# Fitting a nanobody to a polymer-forming cytoskeletal protein

A cysteine sits in a loop of our target, a polymer-forming cytoskeletal protein from Rhizobiaceae, with greasy and charged side chains sharing the surface around it. The binder is a nanobody, and a script picks its mutations, applying each set to the incumbent, the best design so far. Every structure and binding verdict here comes from computation, not experiment.

Target: MDVLNGRIAGPFEVRNTVELGGQIESGATVRPGATFFIRGLVGGYLRVQKGARAVVRGIVDGDIEIEEGANVEIYGCVTGRIRDYSGCCRKSSDTA

Starting nanobody: EVQLVESGGGLVQAGGSLRLSCVASGITLGSGLLAWYRQPPGNERDWVATIRGSKTKYADSVKGRFTVSRDNAKNTLYLQMNSLEPEDTATYYCWDSYDNIWGQGTLVTVSS

Numbering runs sequentially along each chain, without an antibody scheme. Mutations are always in the binder.

## Round 1: Position 52

Q: What does tryptophan in place of Arg52 do? This CDR2 arginine forms a salt bridge with target Asp61.

A: Predicted affinity increases, and the variant becomes the incumbent. Trp52 lies against target Cys77 and Thr79. Covering that patch with a broad ring is probably worth more than the ion pair.

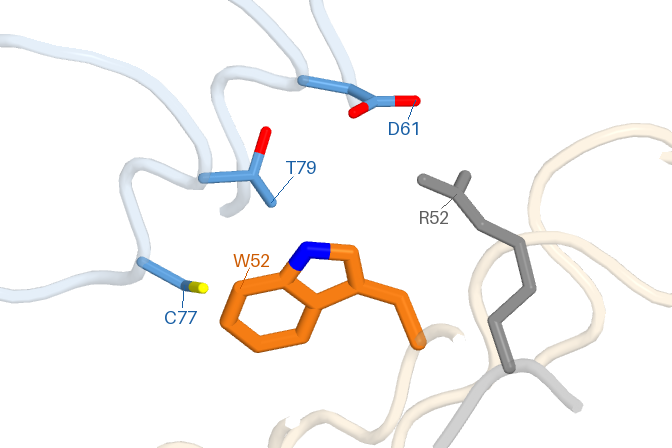
Tryptophan in place of Arg52 near target Asp61, Cys77 and Thr79, with the old side chain gray, the new one orange and the target blue. Dashes in these pictures mark polar contacts in a single prediction; the text follows the consensus of the predictions, so the two can differ.

## Round 2: Position 35

Q: How does leucine in place of Ala35 fare? The CDR1 alanine only grazes target Ile59.

A: The mutation is predicted to be damaging. The pose shifts, Leu35 just brushes target Gly58, and binder Tyr37 loses its hydrogen bond to the target's Arg39 backbone. There seems to be little room here.

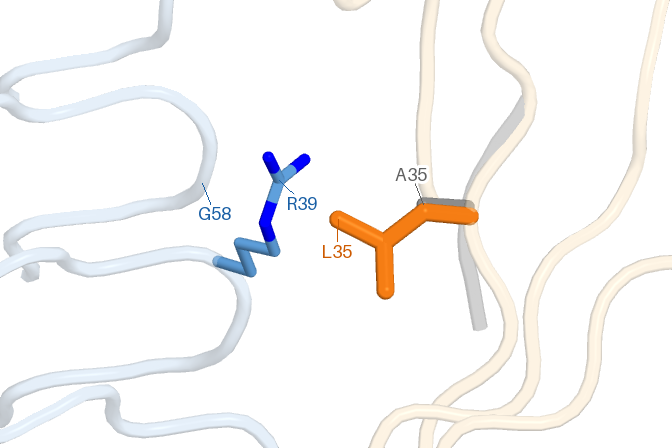
Leucine in place of Ala35 near target Arg39 and Gly58, with the old binder laid onto the new pose.

## Round 3: Positions 33 and 50

Q: What about phenylalanine in place of Leu33 and aspartate in place of Thr50? In CDR1, Leu33 touches target Ile59 and Asp61; in CDR2, Thr50 touches target Cys77.

A: Predicted affinity decreases sharply, and no reliable pose emerges. Added bulk or a buried charge could be responsible.

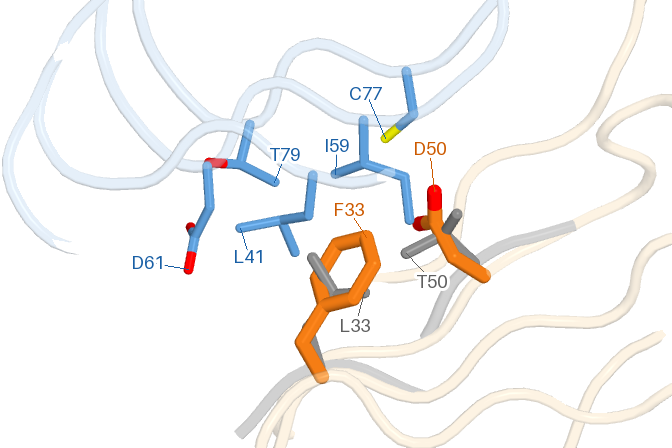
Phenylalanine at 33 and aspartate at 50, laid onto the earlier pose near target Ile59, Asp61 and Cys77.

## Round 4: Positions 33 and 50 again

Q: And glutamate in place of Leu33, with leucine in place of Thr50? The same contacts with target Ile59, Asp61 and Cys77 are in play.

A: This variant is less likely to bind, by the model. Leu50 meets target Ile59, while Glu33 sits against target Leu41 and Asp61. Repulsion between the acids is a plausible cost, though neither mutation is isolated.

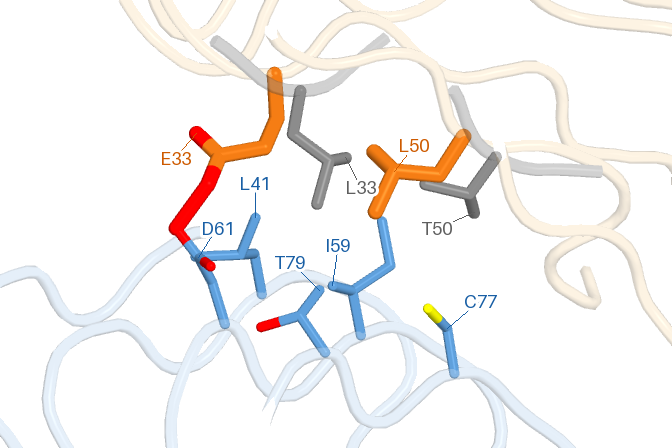
Glutamate at 33 and leucine at 50 near target Leu41, Ile59 and Asp61.

## Round 5: Positions 35 and 95

Q: What follows from valine in place of Ala35 and phenylalanine in place of Trp95? Ala35 skims target Ile59, and CDR3's Trp95 covers target Gly40, Leu41 and Ile59.

A: The pair is predicted to be severely damaging, leaving no dependable pose. Valine may crowd the interface, or the smaller ring may leave a hydrophobic gap.

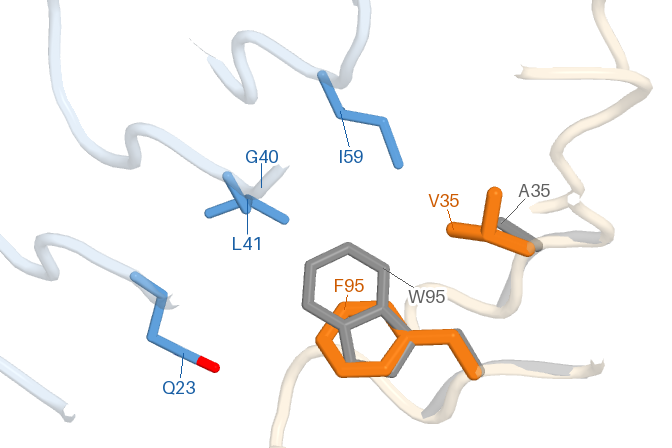
Valine at 35 and phenylalanine at 95, laid onto the earlier pose near target Gly40, Leu41 and Ile59.

## Round 6: Positions 99 and 100

Q: How does CDR3 take alanine in place of Asp99 and phenylalanine in place of Asn100? Asp99 makes a backbone hydrogen bond to target Arg7, and Asn100 lightly touches target Arg7 and Gln23.

A: Predicted affinity increases, and both mutations are kept. Ala99 hardly meets the target, but Phe100 spreads over its Gly6, Arg7, Gly22 and Gln23. Glycines leave backbone exposed for a flat ring to rest on, which may explain the pair's gain.

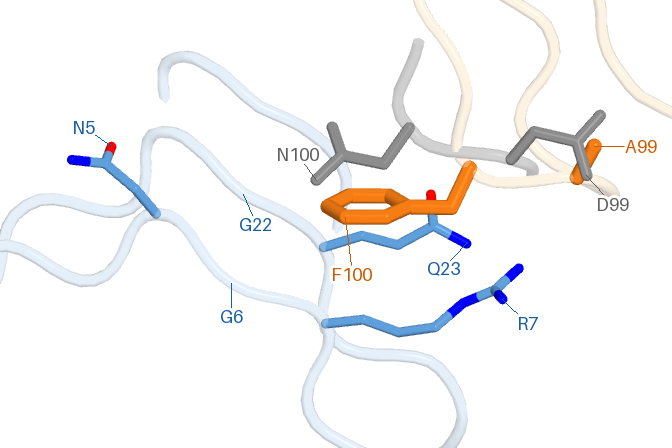
Alanine at 99 and phenylalanine at 100 near target Gly6, Arg7, Gly22 and Gln23.

## Round 7: Position 50

Q: What happens with phenylalanine in place of Thr50, which rests on target Cys77?

A: The design is far less likely to bind, by the model, and has no trustworthy pose. The ring probably cannot fit where threonine does.

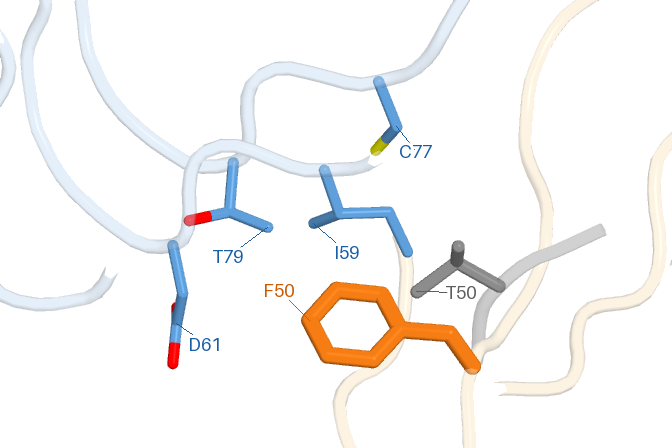
Phenylalanine in place of Thr50 near target Ile59, Cys77 and Thr79.

## Round 8: Positions 52, 56 and 57

Q: How does CDR2 respond to leucine in place of Trp52, leucine in place of Thr56 and serine in place of Lys57? Trp52 covers target Cys77 and Thr79, and Thr56 has no steady partner. Lys57 touches target Cys77 and Asp94 and hydrogen-bonds to the target's Val78 backbone.

A: Predicted affinity decreases. Leu52 reaches only target Thr79, Leu56 finds no lasting contact, and Ser57 grazes target Cys77. Thinner coverage of the cysteine may be the cost.

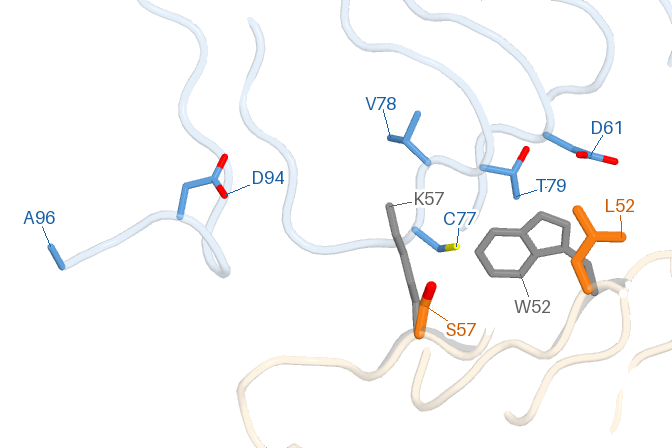
Leucine at 52 and serine at 57 near target Cys77, Val78, Thr79 and Asp94.

## Round 9: Positions 58 and 97

Q: What about tryptophan in place of Tyr58 and asparagine in place of Ser97? These make backbone hydrogen bonds to target Asp94 and Gln23, respectively.

A: Together they are predicted to be damaging. Trp58 meets target Thr95 and Ala96, while Asn97 bonds to target Gln23 and touches target Leu41. Binder Lys63 loses its salt bridge to target Asp94, but the contacts give no clear cause.

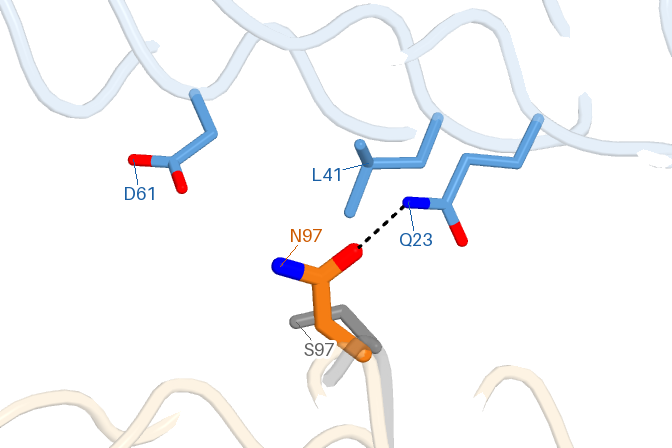
Asparagine in place of Ser97 near target Gln23 and Leu41.

## Round 10: Positions 52, 55 and 99

Q: What comes of arginine in place of Trp52, arginine in place of Lys55 and glycine in place of Ala99? Trp52 lies on target Cys77 and Thr79, Lys55 has no stable contact, and Ala99 brushes target Arg7.

A: Binding is less likely, by the model. Arg52 regains its salt bridge to target Asp61, while Arg55 and Gly99 scarcely touch the target. As round 1 suggests, losing the ring probably hurts.

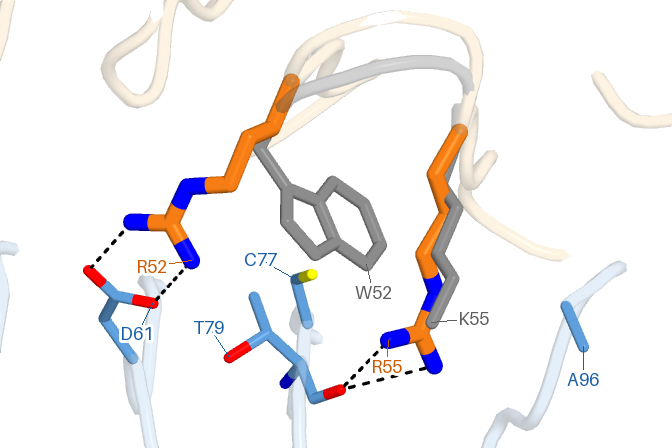
Arginines at 52 and 55 near target Asp61, Cys77 and Thr79.

## Round 11: Positions 57 and 100

Q: How do tyrosine in place of Lys57 and leucine in place of Phe100 fare? Lys57 contacts target Cys77, Val78 and Asp94; Phe100 covers target Gly6, Arg7, Gly22 and Gln23.

A: Predicted affinity decreases steeply, with no convincing pose. Tyrosine may crowd the cysteine loop, or leucine may be a poor substitute for a flat ring.

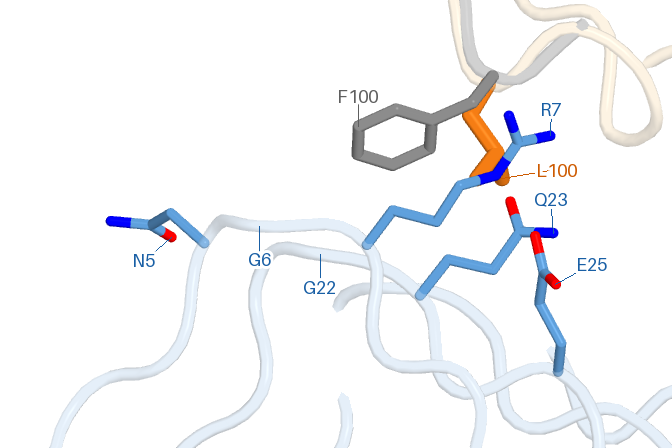
Leucine in place of Phe100, laid onto the earlier pose near target Gly6, Arg7, Gly22 and Gln23.

## Round 12: Position 50

Q: What does arginine in place of Thr50, the neighbor of target Cys77, do?

A: It is predicted to be severely damaging, and the model cannot settle on a pose. All the replacements tried here are larger or charged, suggesting a snug, water-poor spot.

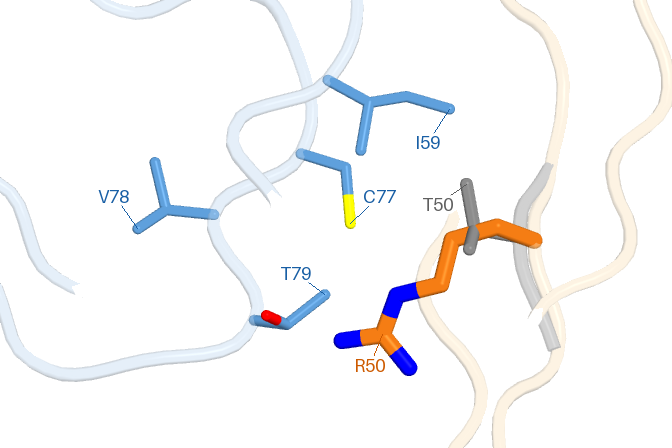
Arginine in place of Thr50, laid onto the earlier pose near target Ile59 and Cys77.

## Round 13: Position 33

Q: What about tryptophan in place of Leu33, which now touches target Leu41, Ile59 and Asp61?

A: Predicted affinity decreases. Trp33 keeps those partners and adds target Thr79, but binder Tyr37 loses its hydrogen bond to the target's Gly40 backbone. The bulk seems to unsettle neighboring contacts.

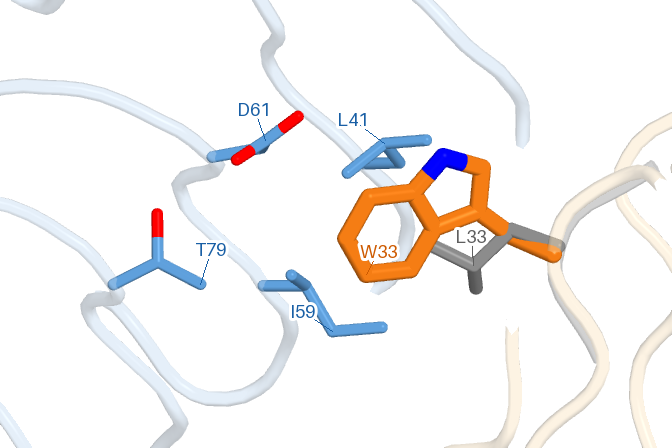
Tryptophan in place of Leu33 near target Leu41, Ile59, Asp61 and Thr79, with the old binder laid onto the new pose.

## Round 14: Position 100

Q: How does lysine in place of Phe100 do? The ring lies across target Gly6, Arg7, Gly22 and Gln23.

A: The variant is less likely to bind, by the model. Lys100 reaches target Glu25 and makes a backbone hydrogen bond to target Arg7, but binder Ser97 and Tyr98 lose their backbone bonds. The ring probably helps seat the whole loop.

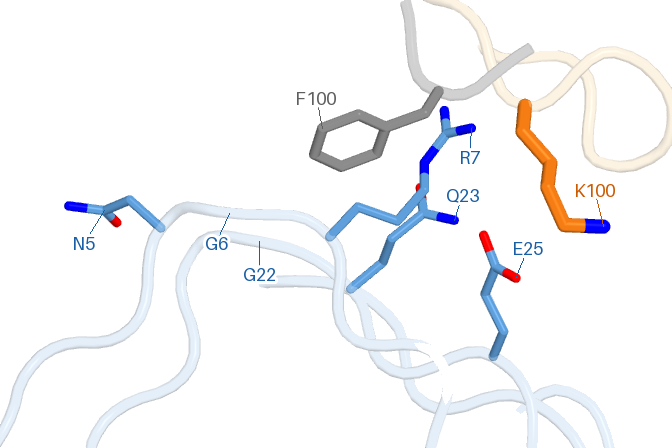
Lysine in place of Phe100 near target Arg7, Gln23 and Glu25.

## Round 15: Positions 57, 97 and 98

Q: What follows from serine in place of Lys57, threonine in place of Ser97 and lysine in place of Tyr98? Lys57 contacts target Cys77, Val78 and Asp94, while Ser97 and Tyr98 make backbone hydrogen bonds to target Gln23 and Arg7, respectively.

A: The trio is predicted to be advantageous and joins the incumbent. Ser57 rests on target Cys77, both CDR3 backbone bonds survive, and Thr97 also touches target Leu41. Its extra methyl may help, though no mutation can be credited alone. Binder Lys63 loses its salt bridge here too, so that bond appears dispensable.

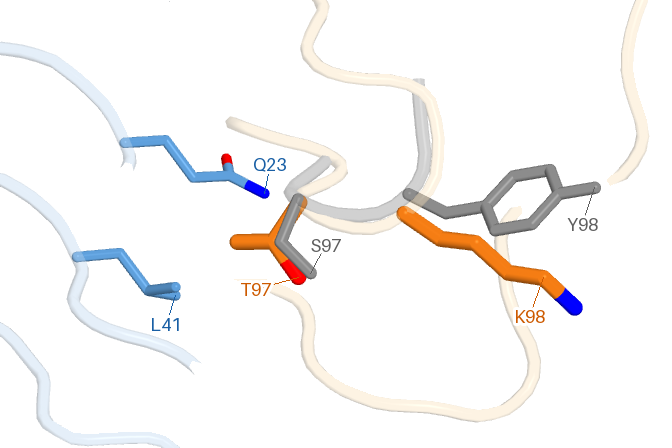
Threonine at 97 and lysine at 98 near target Gln23 and Leu41.

## Round 16: Position 99

Q: What happens with serine in place of Ala99, which only skims target Arg7?

A: Predicted affinity increases, and the serine stays. It touches target Arg7 just as lightly, so the contacts do not explain the gain.

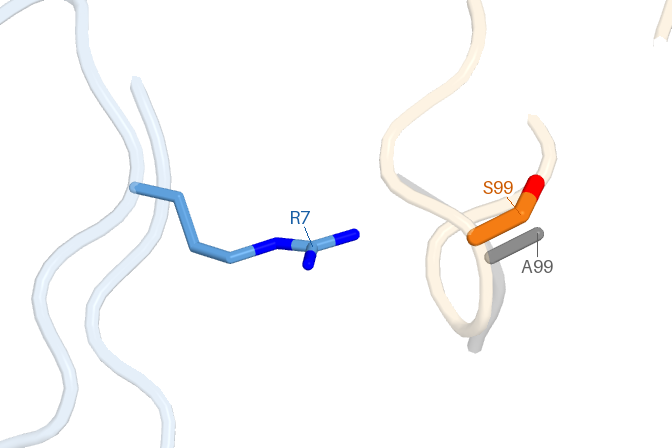
Serine in place of Ala99 beside target Arg7.

## Round 17: Position 98

Q: And arginine in place of Lys98, which by now merely brushes target Arg7?

A: The swap is predicted to be damaging, although Arg98 makes a backbone hydrogen bond to target Arg7. The charge is unchanged, and the contacts offer no clear reason.

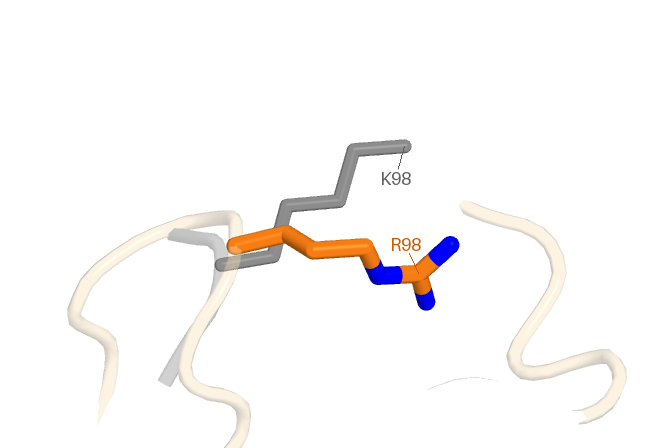
Arginine in place of Lys98, with no target residue close enough to draw.

## Round 18: Positions 35, 98 and 100

Q: How do arginine in place of Ala35, tyrosine in place of Lys98 and leucine in place of Phe100 fare? Ala35 grazes target Ile59, Lys98 grazes target Arg7, and Phe100 covers target Gly6, Arg7, Gly22 and Gln23.

A: Binding is far less likely, by the model, and no credible pose appears. Earlier incumbents carry Tyr98, so crowding at 35 and the missing ring are the likelier causes.

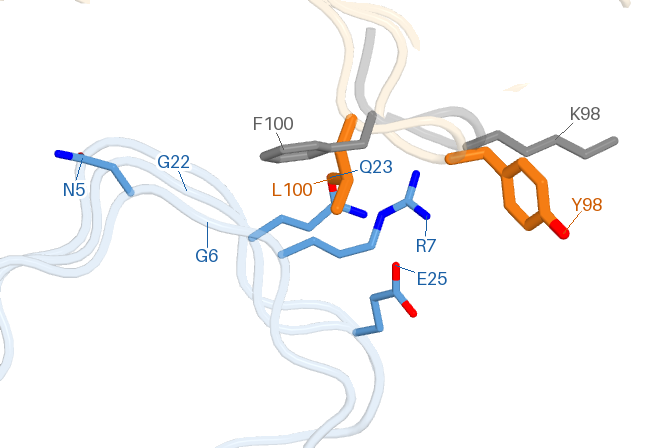
Tyrosine at 98 and leucine at 100, laid onto the earlier pose near target Gly6, Arg7, Gly22 and Gln23.

## What this target wants

The best design is the incumbent from round 16, carrying Trp52, Ser57, Thr97, Lys98, Ser99 and Phe100. Its predicted affinity is far above the start's, and its modelled interface is confident.

Final nanobody: EVQLVESGGGLVQAGGSLRLSCVASGITLGSGLLAWYRQPPGNERDWVATIWGSKTSYADSVKGRFTVSRDNAKNTLYLQMNSLEPEDTATYYCWDTKSFIWGQGTLVTVSS

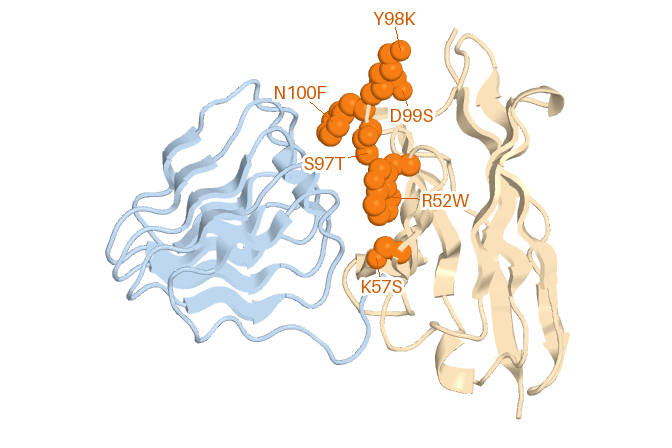
The final complex, with the target pale blue, the binder pale orange and side chains that differ from the start as orange spheres.

The predictions favor aromatic rings on two patches: binder Trp52 over target Cys77 and Thr79, and binder Phe100 over target Gly6, Arg7, Gly22 and Gln23. Between them, the binder's Leu33, Trp47 and Trp95 cover the greasy surface around target Leu41 and Ile59. The framework adds polar anchors, with Tyr37 bonding to the backbone of target Arg39 and Gly40, and Glu44 pairing with that arginine.

Elsewhere the model prefers compact binder residues: alanine at 35, threonine at 50 and serine at 99. Ser57 and Thr97 also fit, though they are only tested alongside other mutations. The predictions argue against bulk at 33, 35 or 50, charge at 50, an acid facing target Asp61, and trading either ring for a charged side chain, even one that makes a salt bridge.